# An antibody Fv against a Synechococcus BolA/YrbA family protein

The surface that the binder covers on its target, a BolA/YrbA family protein from an unclassified Synechococcus, comprises two helical regions, a stretch of strand and an adjoining loop. It mixes exposed hydrophobic side chains with arginines and glutamines.

Target sequence: MDPREIEALVRAALPGARVQVEDTVGDGHHFQAIVVAEQFQGLPLIKQHRLVNEALKAYLQDGRLHALALRTFTPAQWEQLQGLDSGSSAN

Starting Fv: VH: QVQLVQSGAEVKKPGASVKVSCKASGYTFDDHLIHWVRQAPGQGLEWMGWIVTFIGSANYAQKVQGRVTMTADTSTSTAYMDLRSLRSDDTAVYYCARNDDGIGFDVWGQGTTVTVSS VL: DIVMTQTPLSLSVTPGQPASISCKSSQSVQDIDGYDQLYWYLQKPGQPPQLLIYEASNRFSGVPDRFSGSGSGTDFTLKISRVEAEDVGIYYCMQFLLQTATFGQGTKVEIK

Structure prediction before any mutation:
């Protein structure tokens, strides 16, 4: 898969989300992603990951997407992380 | 009874790999994160990362990034931690722990001793 | 990374006397909703750690009321009002802000 395909699927499921995807080994199967979405507000981390999993479920199940290292944040959490980690990931 | 039961002790040589298992029972495995924490002899606790079991997504501590892989098998309610390119300073007791959202690490496995020696 | 610093590293207590352990973070561990993501664990000799206090001040289920947590932001305290023999072990503070965890060095509590 292309990282942009993953981004598009996640944004379709979470309108307005900031989505950044990287192919970690260049093989089109192993990715990492940061997803920043208002839809995560009030959800425990496990449920935030469920929302992303539902958008990608078919690809995970059929093996086109072997692994996804996923981190999820609300916009407020993302801003807090940027303050702690000053200048390290402004994507 | 909520339980995490880990695999037995391992003795390894430098450069080898180790895979520790953590079998969960008494709760819905996919509703909680699993963390891995290690403790070298006479030392404090060191967090290694967490995994979301049903998607297989993990977040690793910087110190072990690139050498560790955390996986899960939801059909057996078992989490795994695979540590590669072992060094003598990887000698430790390795714990799995369940995260209860907002509560912290509320259930811990019994620990798995991994000894790395030449 | 947020560094967690515990003081003292060792504490010897007469049974029935109070004990107090400090935990300081290098940065605020308070989340955007105002909750301190600060946790206390006890590791008794030969056992895995066990949760005592969550979100700075809430006792976990089954934890005796002689244990109390306090503080906010960067400065936290665990108090044991009357130390008992079963309280011997190493106490750890932990932060879990923004999905990464860091433990303090531990405080060994002994009975003298």
């Amino acid at each position: 898969m292309d990282p942009r395909e993953i981004e598009a699927l996640v944004r379709a499921a979470l309108p307005g989300a900031r989505v950044q995807v990287e192919d970690t080994v260049g093989d089109g199967h192993h990715f990492q992603a940061i997803v920043v979405a208002e839809q995560f507000q009030g959800l425990p981390l496990i449920k935030q990951h469920r929302l992303v999993n539902e958008a990608l479920k078919a690809y995970l199940q059929d093996g086109r997407l072997h692994a996804l290292a996923l981190r999820t944040f609300t916009p407020a959490q993302w801003e807090q992380l940027q303050g702690l980690d000053s200048g390290s990931s402004a994507n | 009874q909520v339980q995490l039961v880990q695999s037995g002790a391992e003795v390894k040589k430098p450069g080898a790999s180790v895979k520790v298992s953590c079998k969960a029972s008494g709760y819905t495995f996919d509703d909680h994160l699993i963390h891995w924490v290690r403790q070298a002899p006479g030392q404090g606790l060191e967090w290694m990362g967490w995994i979301v079991t049903f998607i297989g997504s993990a977040n690793y501590a910087q110190k072990v990034q690139g050498r560790v892989t955390m996986t899960a098998d939801t059909s057996t309610s078992t989490a795994y931690m695979d540590l590669r390119s072992l060094r003598s300073d990887d000698t430790a007791v390795y714990y799995c722990a369940r995260n209860d959202d907002g509560i912290g690490f509320d259930v811990w496995g019994q620990g798995t001793t991994v000894t790395v020696s030449s | 990374d947020i560094v967690m610093t515990q003081t003292p590293l060792s504490l010897s207590v007469t049974p029935g006397q109070p004990a107090s352990i400090s935990c300081k973070s290098s940065q605020s561990v308070q989340d955007i909703d105002g909750y301190d993501q600060l946790y206390w664990y006890l590791q008794k000799p030969g056992q895995p750690p066990q949760l005592l206090i969550y979100e700075a001040s809430n006792r976990f289920s089954g934890v005796p009321d002689r244990f109390s947590g306090s503080g906010s932001g960067t400065d936290f305290t665990l108090k044991i009002s009357r130390v008992e023999a079963e309280d011997v072990g190493i106490y750890y503070c932990m932060q879990f802000l923004l999905q990464t965890a860091t433990f303090g060095q531990g405080t060994k509590v002994e009975i003298k």

Every statement about binding rests on a computed assessment of a modelled complex, so neither structures nor outcomes are measured. HC and LC denote the binder's heavy and light chains, numbered sequentially along each sequence shown. Each design is made from, and compared with, the best one so far, called the current lead, which is initially the starting Fv.

## CDR-L3 and the target's strand

The first design combines LC Q99Y and LC T100P, and its predicted affinity is much lower. In the current lead, LC Q99 lies against target L45 and F73 and hydrogen bonds to the backbone of target T72, while LC T100 makes no consistent contact. The variant cannot be placed reliably on the target, so its contacts are unknown. Tyrosine may fit poorly where the amide sits, or proline may distort the loop.

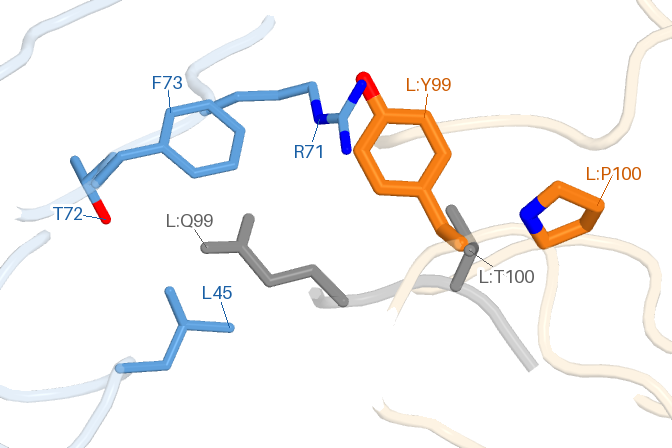
LC Q99Y and T100P are laid onto the earlier pose near target L45, T72 and F73, with old side chains gray, new ones orange and target residues blue. In every panel, a dashed line is a polar contact in that particular model; only those that persist from model to model count as bonds in the text.

LC Q99R, made alone, is expected to reduce affinity sharply. No dependable binding geometry emerges to show what becomes of the bond to target T72. Arginine is longer than glutamine and would bring positive charge near target R71, which suggests that a neutral amide suits this site better.

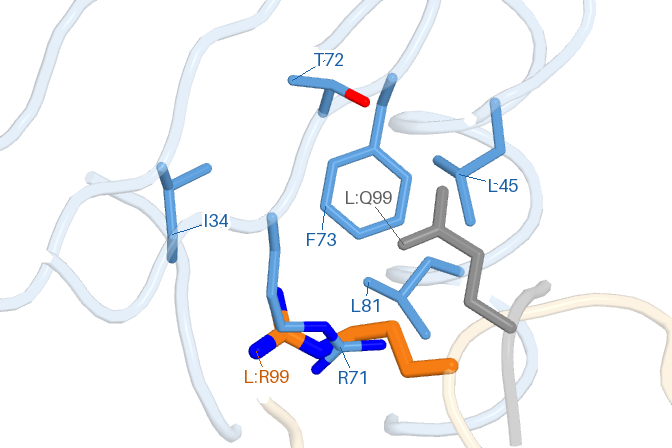
LC Q99R is overlaid on the earlier pose beside target L45, R71, T72 and F73.

## The heavy chain and the helix around target R50

For HC D31I, in CDR-H1, the predicted effect is strongly negative. HC D31 forms a salt bridge with target R50, which isoleucine cannot do. The variant's position is uncertain, but the loss of this charge pairing is the simplest explanation.

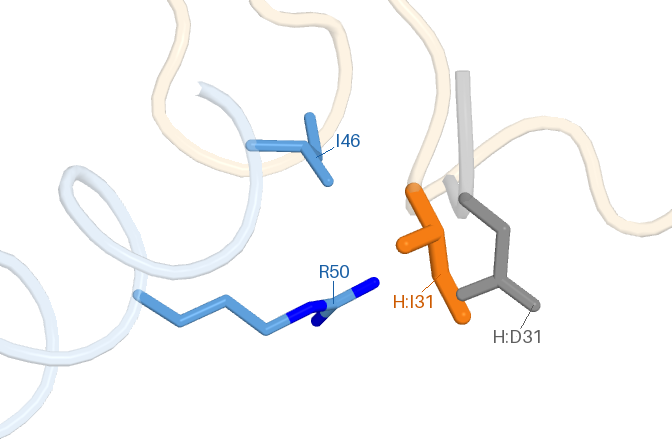
HC D31I is superimposed on the earlier pose with target I46 and R50.

Pairing HC F54Y with LC D33T lowers predicted affinity greatly. HC F54, in CDR-H2, sits among target I46, H49, R50 and N53, whereas LC D33, in CDR-L1, only grazes target Q41. The model gives no trustworthy arrangement for the variant. An added hydroxyl could be hard to accommodate against the helix, although either change may be responsible.

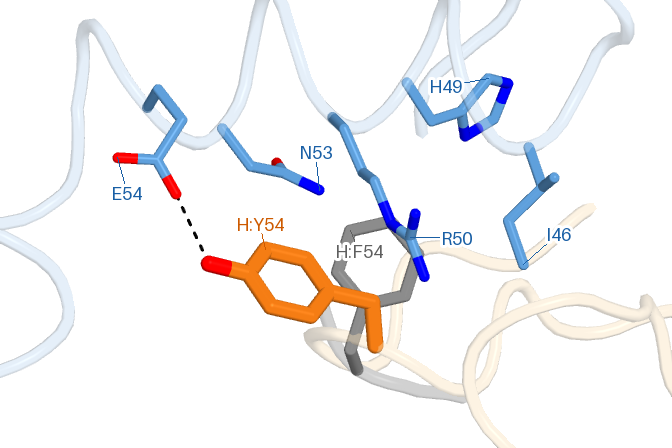
HC F54Y is shown with target I46, H49, R50 and N53.

## CDR-L3 and CDR-H1 on the two helical regions

With LC L97A, predicted affinity is far lower. The leucine makes only glancing contact with target Q80 and L84, and the alanine variant has no well-defined placement. Such light contacts do not explain so large a loss; the leucine may help to support the shape of CDR-L3.

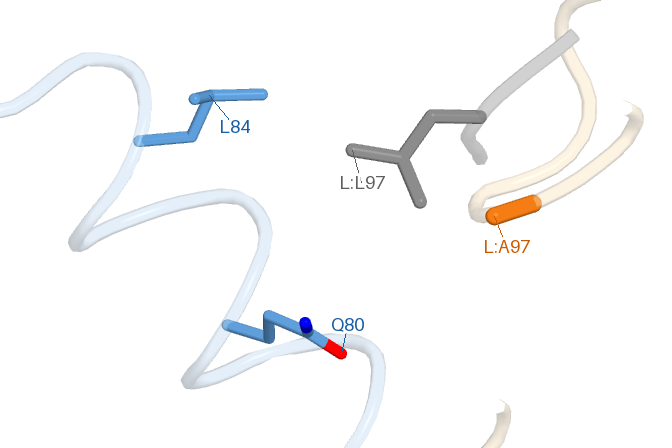
LC L97A appears beside target Q80 and L84.

The next design carries HC D30Q and LC L98H and is expected to reduce affinity. HC D30 hydrogen bonds through its backbone to target R50, and LC L98 rests on target Q77, Q80 and L81. The new contacts cannot be assigned. A backbone bond can in principle survive a new side chain, so the more polar histidine is a plausible cause, but its effect is not isolated.

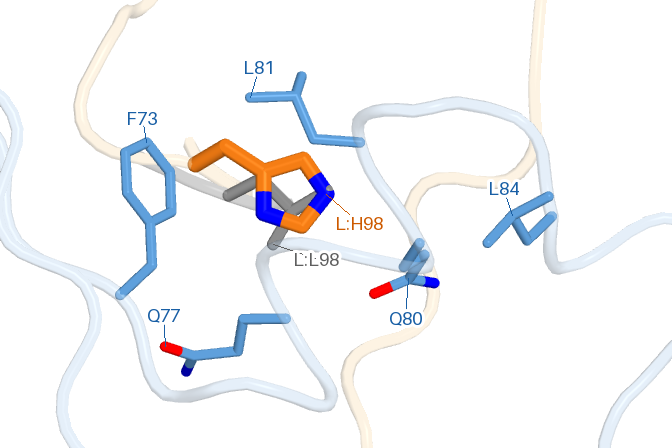
LC L98H is drawn with target F73, Q77, Q80 and L81.

On its own, LC L98Q has a large negative predicted effect. The leucine's packing against the helix gives way to an uncertain binding mode. Glutamine is of broadly similar size but polar, which suggests that the patch around target L81 needs a hydrophobic partner.

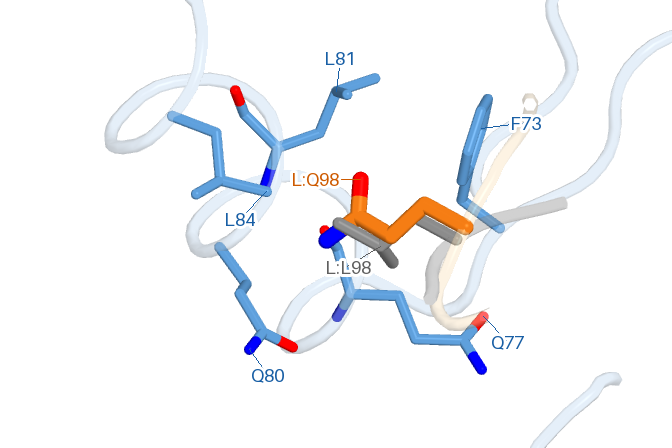
LC L98Q is laid onto the earlier pose near target Q77, Q80 and L81.

When HC D31T and LC L98K are made together, predicted affinity falls steeply. Threonine removes the charge that pairs with target R50, and lysine introduces a charge where leucine meets target L81. No reliable complex is obtained, and the contributions cannot be separated, though the result agrees with the single changes at both positions.

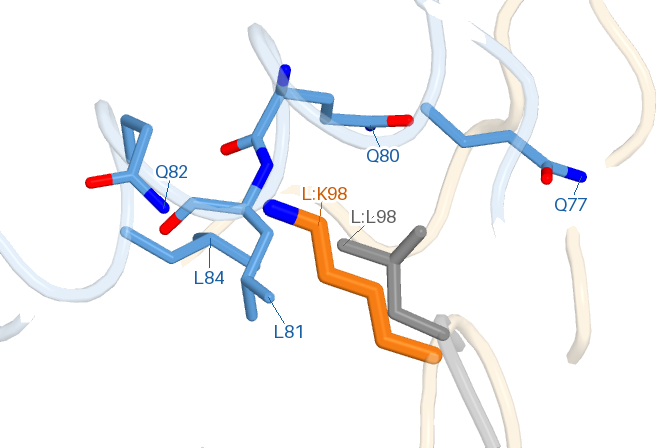
LC L98K is overlaid on the earlier pose with target Q77, Q80, L81 and L84.

LC L97Q is expected to reduce affinity. Whether the marginal contacts with target Q80 and L84 persist is unknown, because the variant is not placed with confidence. The loss is milder than with alanine, possibly because glutamine preserves some of the bulk that leucine gives the loop.

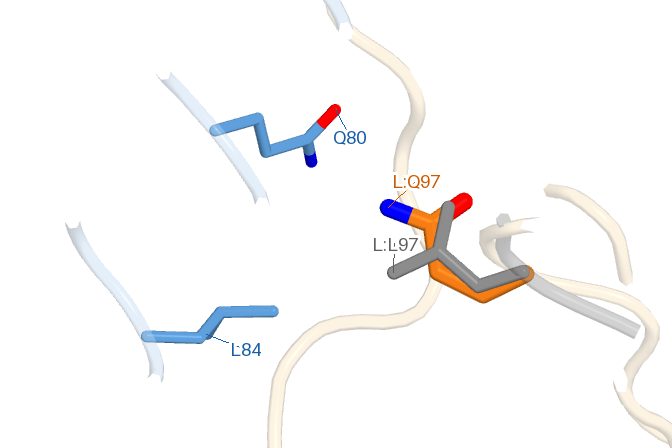
LC L97Q is shown near target Q80 and L84.

## CDR-H2 and the light-chain loops

Predicted affinity is much lower with HC F54W. Phenylalanine fits against target I46, H49, R50 and N53, whereas the tryptophan variant yields no convincing arrangement. Aromatic character alone therefore seems insufficient, and the larger double ring may not match this face of the helix.

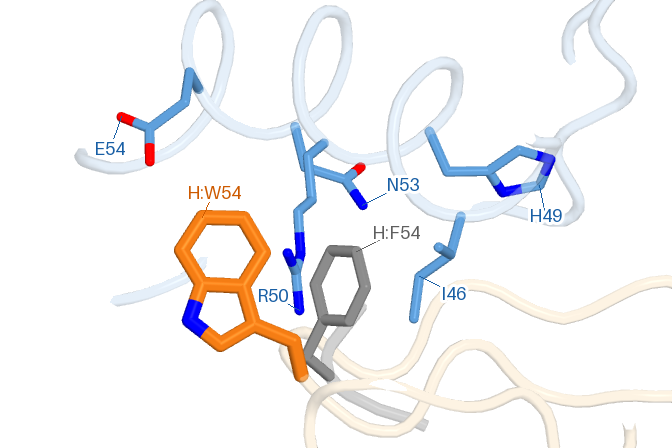
HC F54W appears among target I46, H49, R50 and N53.

LC I32T, in CDR-L1, is expected to enhance affinity. Isoleucine contacts only target A76, while threonine keeps that contact and also meets target Q77 and Q80. A smaller, partly polar side chain probably settles more easily beside these glutamines. This design becomes the current lead, and LC T32 is carried forward.

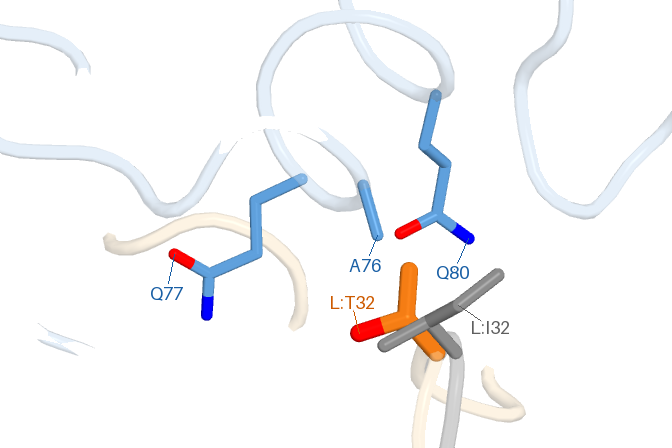
LC I32T is drawn with target A76, Q77 and Q80.

On this background, the predicted effect of LC L97E is negative. Glutamate, like the leucine it replaces, just brushes target Q80. The losses appear in neighbouring CDR-L1, where LC Q30 gives up its backbone hydrogen bond to target Q80 and LC T32 no longer rests against that residue. This supports an indirect, structural role for LC L97, which is retained.

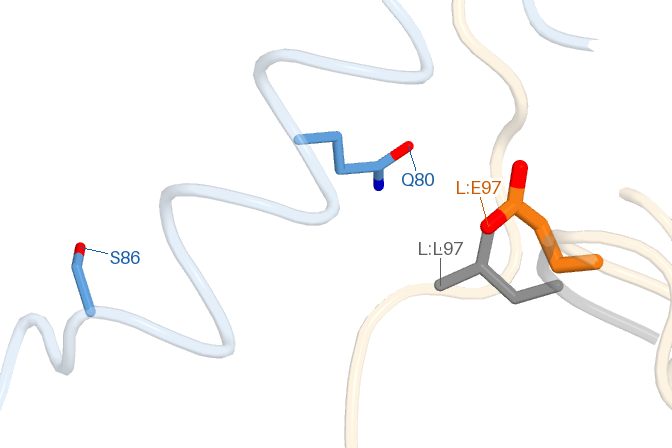
LC L97E is shown with target Q80 and S86.

Combining HC F54Y with HC S57G is expected to reduce affinity substantially. In the current lead, HC F54 keeps its place on the helix, and HC S57 touches target L70 and hydrogen bonds to its backbone. The variant's contacts are unresolved, but glycine lacks the serine hydroxyl and may loosen the loop. Both designs containing HC Y54 fare poorly, although neither tests it alone.

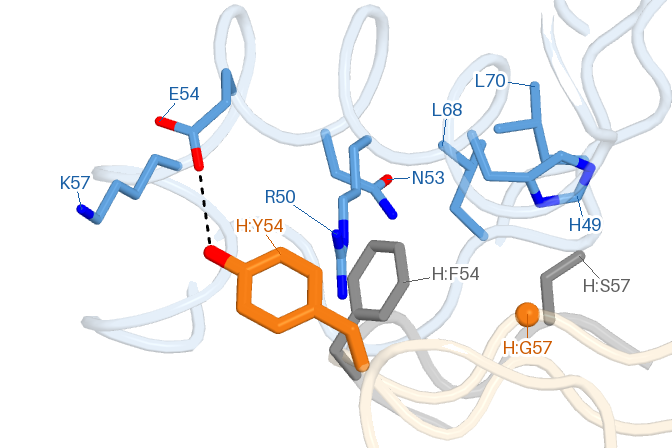
HC F54Y and S57G appear with target H49, R50, N53, L68 and L70.

LC Q30E leaves predicted affinity essentially unchanged. Both residues hydrogen bond to target Q80 through their own backbone, which probably explains why exchanging an amide for a carboxylate matters so little. The current lead keeps LC Q30.

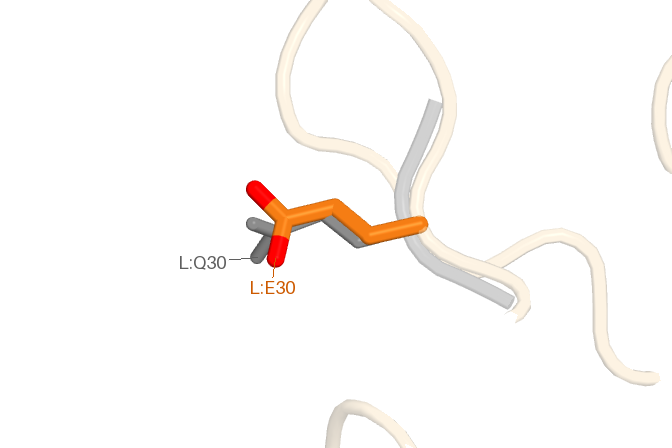
LC Q30E is shown with no target residue close enough to be drawn.

With HC I55S, in CDR-H2, predicted affinity is much higher. Isoleucine lies against target N53 and L60, whereas serine only skims N53. Packing is also lost between HC L33 and target L45, and between HC S57 and target L70. These losses do not account for the gain, though a small polar residue might let the loop sit more comfortably. The design becomes the current lead, carrying both HC S55 and LC T32.

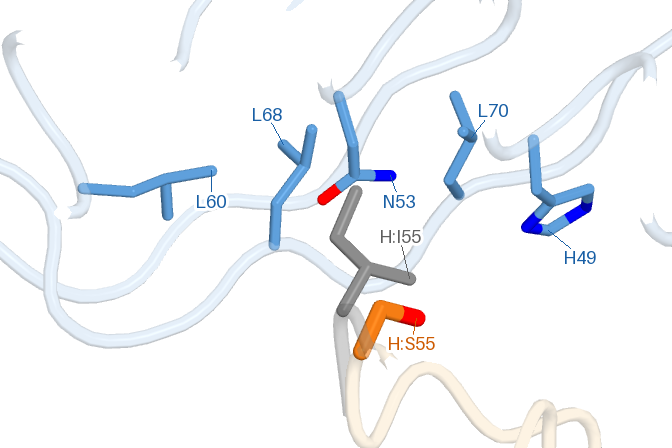
HC I55S is drawn with target H49, N53, L60, L68 and L70.

Together, LC Y35N in CDR-L1 and LC F96Y in CDR-L3 have a positive predicted effect. Neither position contacts the target consistently, before or after, so direct interactions offer no explanation. An influence on loop conformation is possible, and the benefit cannot be assigned to either change alone. Both are carried forward.

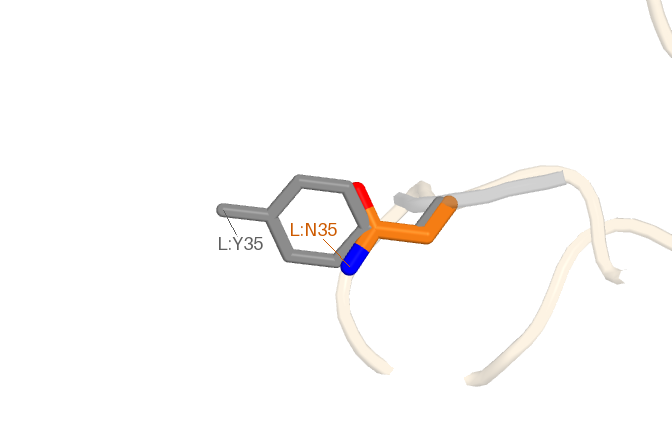
LC Y35N is shown without target residues, as none lies near enough to be drawn.

## The interface as a whole

The best design overall carries HC I55S with LC I32T, Y35N and F96Y. Its predicted affinity is far higher than that of the starting Fv, and its interface is modelled with confidence.

Final Fv: VH: QVQLVQSGAEVKKPGASVKVSCKASGYTFDDHLIHWVRQAPGQGLEWMGWIVTFSGSANYAQKVQGRVTMTADTSTSTAYMDLRSLRSDDTAVYYCARNDDGIGFDVWGQGTTVTVSS VL: DIVMTQTPLSLSVTPGQPASISCKSSQSVQDTDGNDQLYWYLQKPGQPPQLLIYEASNRFSGVPDRFSGSGSGTDFTLKISRVEAEDVGIYYCMQYLLQTATFGQGTKVEIK

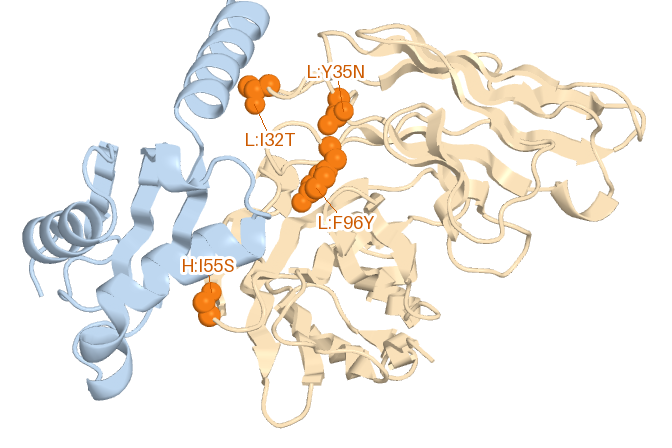
The final complex is shown with the target pale blue, the binder pale orange and the side chains that differ from the start as orange spheres.

On the helix around target R50, the predictions favor an acidic residue at HC 31 for the salt bridge and phenylalanine at HC 54 for packing. HC L33, W50 and V52 add hydrophobic cover around target L45, I46 and H49, although these positions are not varied. Along the strand, the final model uses neutral hydrogen-bonding groups: HC S57 bonds to the backbone of target L68 and L70, and LC Q99 to target R71 and the backbone of T72.

On the helix around target Q80, the predictions favor leucine at LC 98 and LC 97, with threonine at LC 32. They also prefer serine to isoleucine at HC 55, so more hydrophobic bulk is not always an advantage, and they support LC N35 and Y96 as a pair. The changes they argue against are removing the charge at HC 31, enlarging the ring at HC 54, placing arginine at LC 99, making LC 98 polar, and shortening LC 97 or making it polar.